Side-chain substitutions in a minibinder for coronafacic acid synthetase

The target is coronafacic acid synthetase from Actinomycetes, possibly a single domain of it: MPEPIATGVRAPDAPRPAGAQVRYADPAAWLVCDLVGRVLRDWPGDREPVGVLGVSEYATGDTLRRVAAEVVKHAVSPLRFVAASPGTLVGLSCLQFGLHGPSLLLTMPPSDGLPVARVLAGRWLTGAAPAVLLVTHEVDRSGTHRGTCELLEAA

The starting binder has 78 residues and four helices: MGYYVYVNFLKLLEKKEDIGKAIGILIKEFVKFLDKIFPDDEEEKKEIVKEFKKAAKKLYKAFKKEDLDIDELFKYFD

Predicted structure:
Amino acid sequence: MPEPIATGVRAPDAPRPAGAQVRYADPAAWLVCDLVGRVLRDWPGDREPVGVLGVSEYATGDTLRRVAAEVVKHAVSPLRFVAASPGTLVGLSCLQFGLHGPSLLLTMPPSDGLPVARVLAGRWLTGAAPAVLLVTHEVDRSGTHRGTCELLEAA
Amino acid sequence: MGYYVYVNFLKLLEKKEDIGKAIGILIKEFVKFLDKIFPDDEEEKKEIVKEFKKAAKKLYKAFKKEDLDIDELFKYFD
């Protein structure tokens, strides 16, 4: 049977999702949360040991650029610096969905990083996690975020 | 190659003695990411790092001295 997979896009100025658990997150992190949520919605497994492995060169770059522009004008909330940190691209989903398995972001273009990530996910599936969410993210020239999320299961 | 960031807010709440280590890692990975996005802007990067270190001290204080959990953290900084 094919593994669950989700793909999606997000405009850089799309509004914060209704009912969002956190106030400050990068557009890429919101996209990843949407994709993870779609993959996990009908998945019957235990979420707690699930690992998350992301591949994105740009990552939380939109928030970092906003922080850089704001810091010369006024004080910036510590939560915005957290949101600007690249690990929150996958870390937000870990928080939102209760995912406590191993998590990692490779700051590489998906074309280069995805083969590496598949090897690493395969190693996690031998013992560190019974399932792994493999996430990719890119930003095009118009500033549109694009991503994929695939659930990989052991055996 | 790139670098990775490991975000463990849930583990921070479970192992409070490791909050200093976790924030230290957050700073190091932020600096590496900043160098990737702004490779040639040394003065601007210095200013951003300075402000992030101030923010990191506030995060440390919130977790360690105020004993906040993650939900309380979002309210504390609002």

The site is largely helical and hydrophobic. Binder helix 2 lies against target Tyr58 to Arg65, helix 3 meets target Pro78, Phe81 and Val82, and helix 4 reaches target Leu79 and Leu95. All structures and binding outcomes here are computed, not measured. Each design is made from, and compared with, the best so far, called the parent sequence; substitutions always refer to the binder.

1. What does L10F, in helix 1, do for binding? The predicted effect is neutral. Leu10 has no stable partner, whereas the larger phenylalanine reaches target Val82 and Gly91. Added contact need not mean added benefit, and the parent sequence stays.

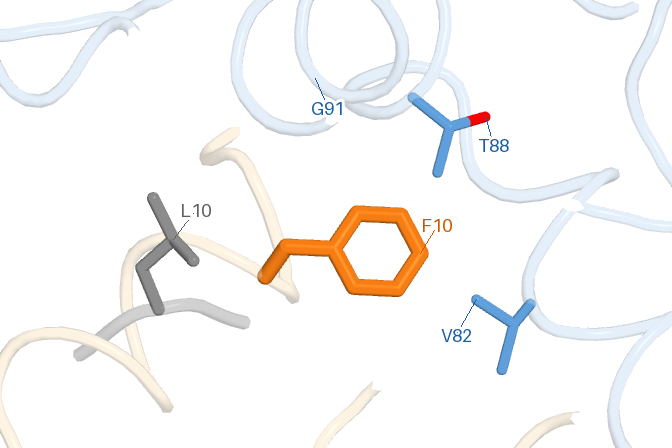
L10F near target Val82, Thr88 and Gly91, with the old binder overlaid on the new pose, the old side chain gray, the new orange and target residues blue. The close-ups each come from a single predicted structure, whose polar contacts are dashed; the text goes by what most predictions agree on, which may be fewer bonds.

2. How does I37R, in helix 2, fare? It is disfavored by the calculation. Isoleucine rests against target Leu64 and Arg65; arginine keeps Leu64 but trades Arg65 for Tyr58, and binder Lys36 loses its salt bridge to target Glu57. A positive charge may be unwelcome beside the target's arginine.

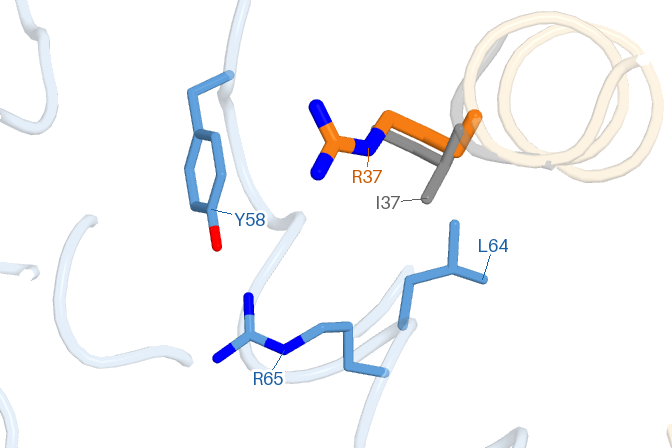
I37R with target Tyr58, Leu64 and Arg65.

3. What follows from L59Q, in helix 3? The predicted effect is strongly negative. Leucine covers target Pro78 and Val82, while the glutamine design cannot be placed reliably. A polar amide probably suits this nonpolar patch poorly.

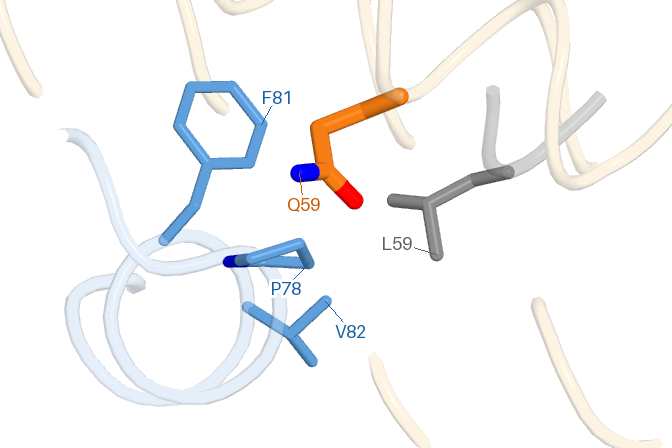
L59Q with target Pro78, Phe81 and Val82.

4. What if L10Y/F30V adds a ring to helix 1 and removes one from helix 2? Expected affinity is about the same. Tyr10 finds target Val82, Thr88 and Gly91, while Val30 keeps target Phe81 but exchanges Leu64 for Ser85. Gains and losses may cancel, and neither substitution is kept.

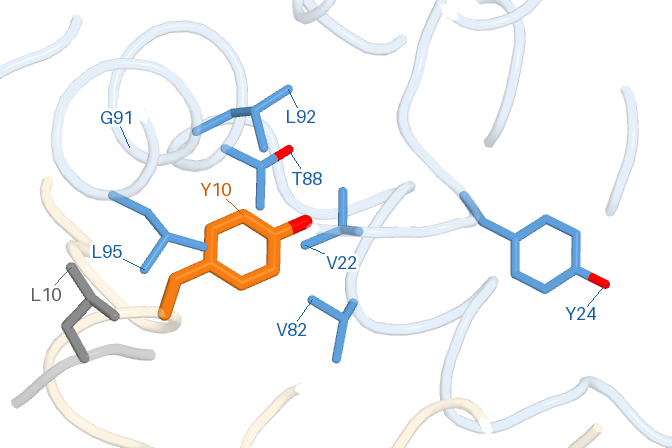
L10Y near target Val82, Thr88 and Gly91, with the old binder overlaid on the new pose.

5. Where does L26M/E51G lead? It is expected to reduce affinity. In helix 2, Leu26 only grazes target Ser85, and methionine reaches Phe81. In helix 3, glycine gives up most of Glu51's contact with target Val71. Glycine may also loosen the helix, though the two effects cannot be separated.

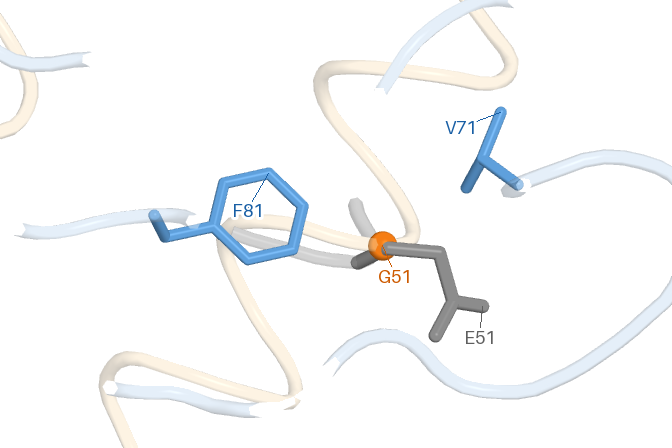
E51G with target Val71 and Phe81.

6. What comes of enlarging a helix 3 residue with A55I? The calculation disfavors it. Isoleucine retains alanine's contacts with target Pro78 and Phe81 and adds Val76, but binder Lys58 leaves target Pro78 and binder Phe74 leaves target Leu95. The branched side chain may displace its neighbors.

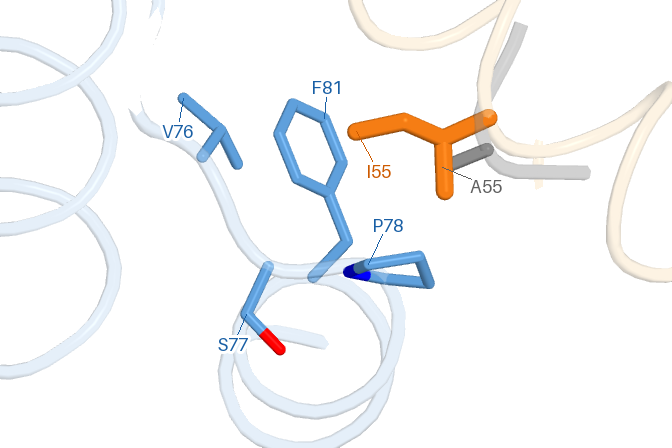
A55I with target Val76, Pro78 and Phe81.

7. How about L10S/F33M? This pair is heavily disfavored by the calculation and yields no dependable pose. Leu10 has no lasting contact to lose, but Phe33, in helix 2, nestles against target Tyr58 through Gly61, Leu64 and Pro86. Losing that ring is a plausible cause, although serine could also weaken helix 1.

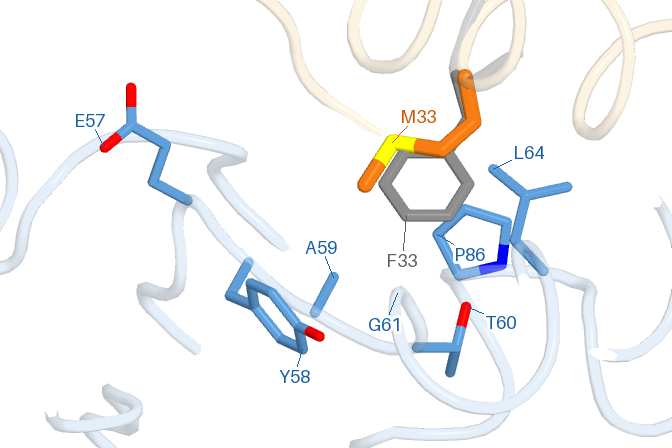
F33M with target Tyr58, Gly61, Leu64 and Pro86.

8. And F33D on its own? It is expected to reduce affinity sharply, again leaving the binder's placement uncertain. This time position 33 is isolated. A short, charged aspartate probably cannot fill the ring's space and is costly to bury.

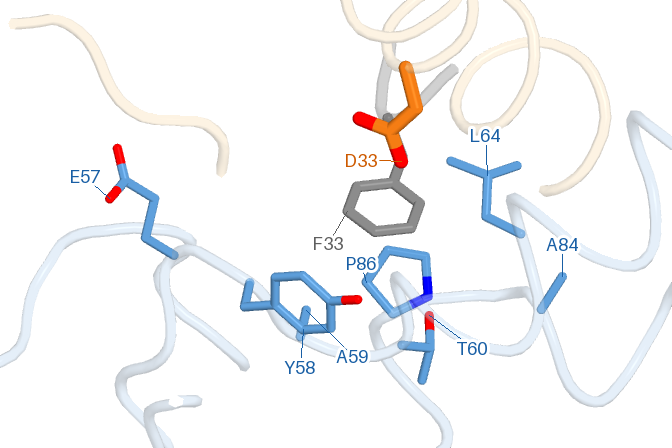
F33D with target Glu57, Tyr58, Leu64 and Pro86.

9. What happens with F9P/E51K? The predicted effect is positive, and this becomes the parent sequence. Where Phe9 touches target Val82, proline sits against Ser85, Gly87 and Thr88, perhaps letting the start of helix 1 approach more closely. Lys51 keeps glutamate's contact with target Val71, adds Val76 and hydrogen-bonds to the backbone of Val71 and His74, as its amine allows. Either substitution, or both, could be responsible.

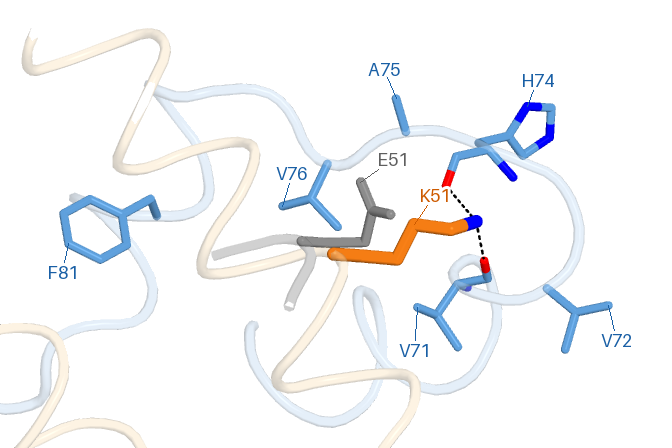
E51K with target Val71, His74 and Val76.

10. What does trimming helix 2 with L34A do? It is expected to enhance affinity and joins the parent sequence. Alanine nearly loses leucine's contact with target Leu64, but binder Phe30 gains target Phe81 and Ala84, and binder Ile37 gains target Tyr58. The smaller residue may let its neighbors settle in.

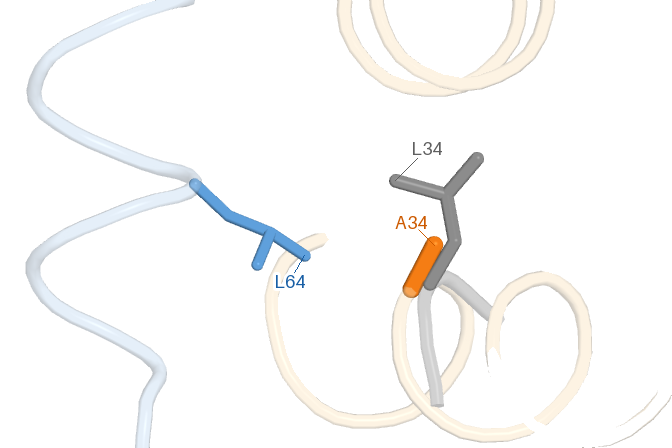
L34A with target Leu64.

11. How does Y3Q/F77M compare? Predicted binding hardly changes, so the parent sequence stands. Either residue at loop position 3 merely brushes target Thr107. In helix 4, Phe77 lies against target Pro78 and Leu79, while methionine only skims Leu79. That ring may be dispensable, or new contacts elsewhere may compensate.

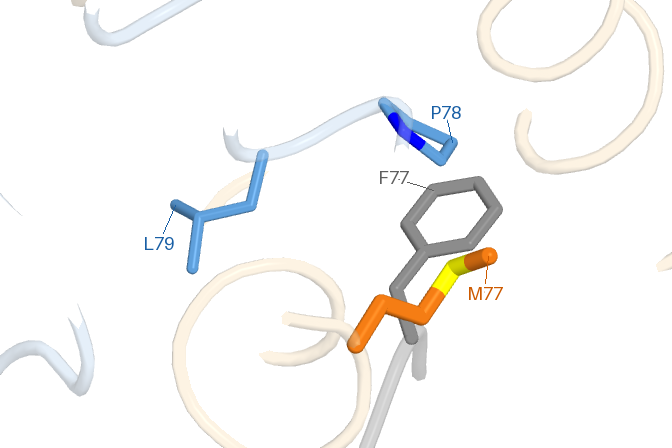
F77M with target Pro78 and Leu79.

12. What about an aromatic residue, with L59W? The calculation strongly disfavors it. Leu59 now contacts target Pro78 and Phe81, and tryptophan adds Val76 and Ser77. However, binder Lys51 and Phe52 lose target Val76, and binder Ile48 loses target Val67, suggesting that the bulky ring shifts helix 3.

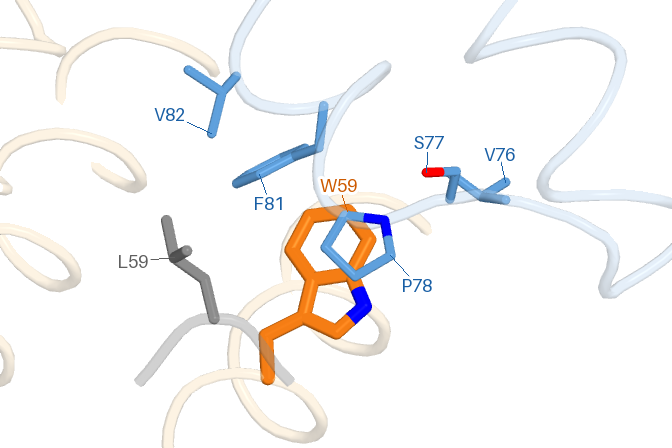
L59W with target Val76, Ser77, Pro78 and Phe81.

13. What does P9F/L10Y do in helix 1? Its predicted effect is large and negative. Phenylalanine loses proline's contacts with target Ser85, Gly87 and Thr88 and finds no stable replacement. Tyr10 touches target Leu95, as leucine now does in the parent sequence. This points toward proline's importance without isolating it.

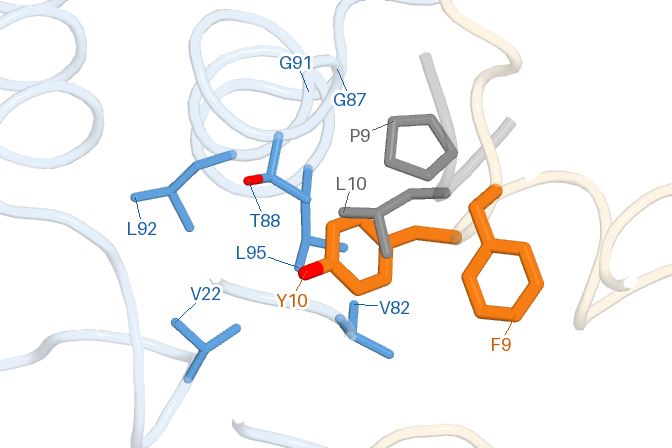
P9F/L10Y with target Gly87, Thr88, Gly91 and Leu95.

14. How does L10P/I27Q turn out? It is expected to reduce affinity greatly, and no trustworthy pose emerges. In the parent sequence, Leu10 meets target Leu95, and Ile27, in helix 2, meets target Phe81. A second consecutive proline may distort helix 1, glutamine may spoil nonpolar packing, or both.

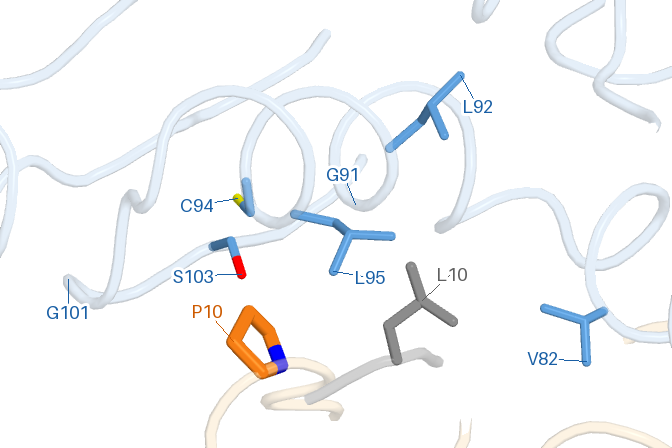
L10P near target Gly91, Cys94 and Leu95, with the variant overlaid on the earlier pose.

15. What if A56E brings a charge to helix 3? The predicted effect is strongly negative. Alanine touches target Phe81, whereas glutamate holds no consistent contact, and binder Ile48 and Lys51 lose target Val67 and Val76, respectively. There is probably little room here for a larger, charged group.

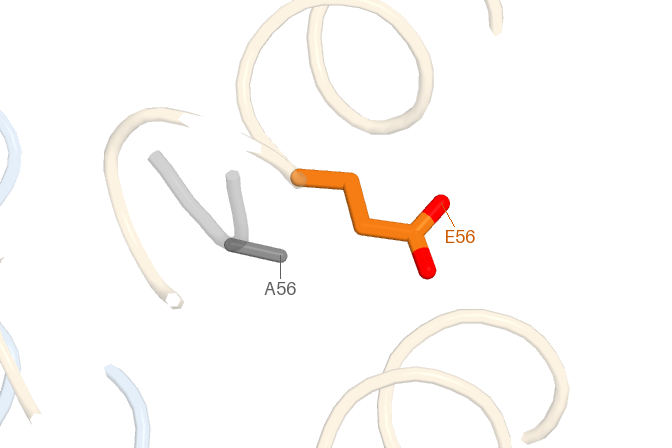
A56E with the old binder overlaid on the new pose and no target residue near enough to draw.

16. What does the isomeric substitution L59I change? It is strongly disfavored by the calculation. Isoleucine keeps target Pro78 but loses Phe81, and binder Ile48 loses target Val67. Taken with glutamine and tryptophan, this suggests that the position needs leucine's shape as well as its hydrophobicity.

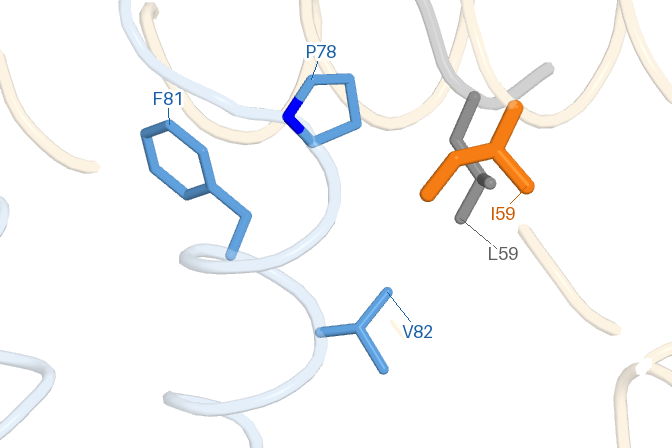
L59I with target Pro78, Phe81 and Val82.

The best design overall carries F9P/L34A/E51K and is predicted to bind far better than the start, with a confidently modelled interface: MGYYVYVNPLKLLEKKEDIGKAIGILIKEFVKFADKIFPDDEEEKKEIVKKFKKAAKKLYKAFKKEDLDIDELFKYFD

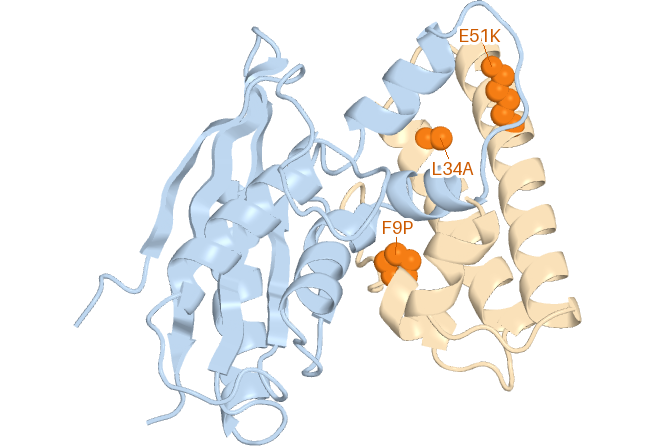
The final complex, with the target pale blue, the binder pale orange and the side chains of F9P/L34A/E51K as orange spheres.

What, then, does this target want? The predictions favor a closely fitted hydrophobic face: binder Phe33 and Ile37 around target Leu64, and binder Leu59 against target Pro78 and Phe81, supported by binder Ile27, Phe30 and Phe52. They favor small side chains at binder positions 34, 55 and 56, and Pro9 together with Lys51. In the final model, binder Tyr4 and Tyr6 also form backbone hydrogen bonds with target Thr107 and Leu105, though neither position is varied.

The predictions argue against aspartate at binder position 33, arginine at 37, glutamate at 56, extra bulk at 55 and every tested replacement for Leu59. A larger side chain often gains contacts of its own while its neighbors lose theirs, so the fit of the whole face is the better guide.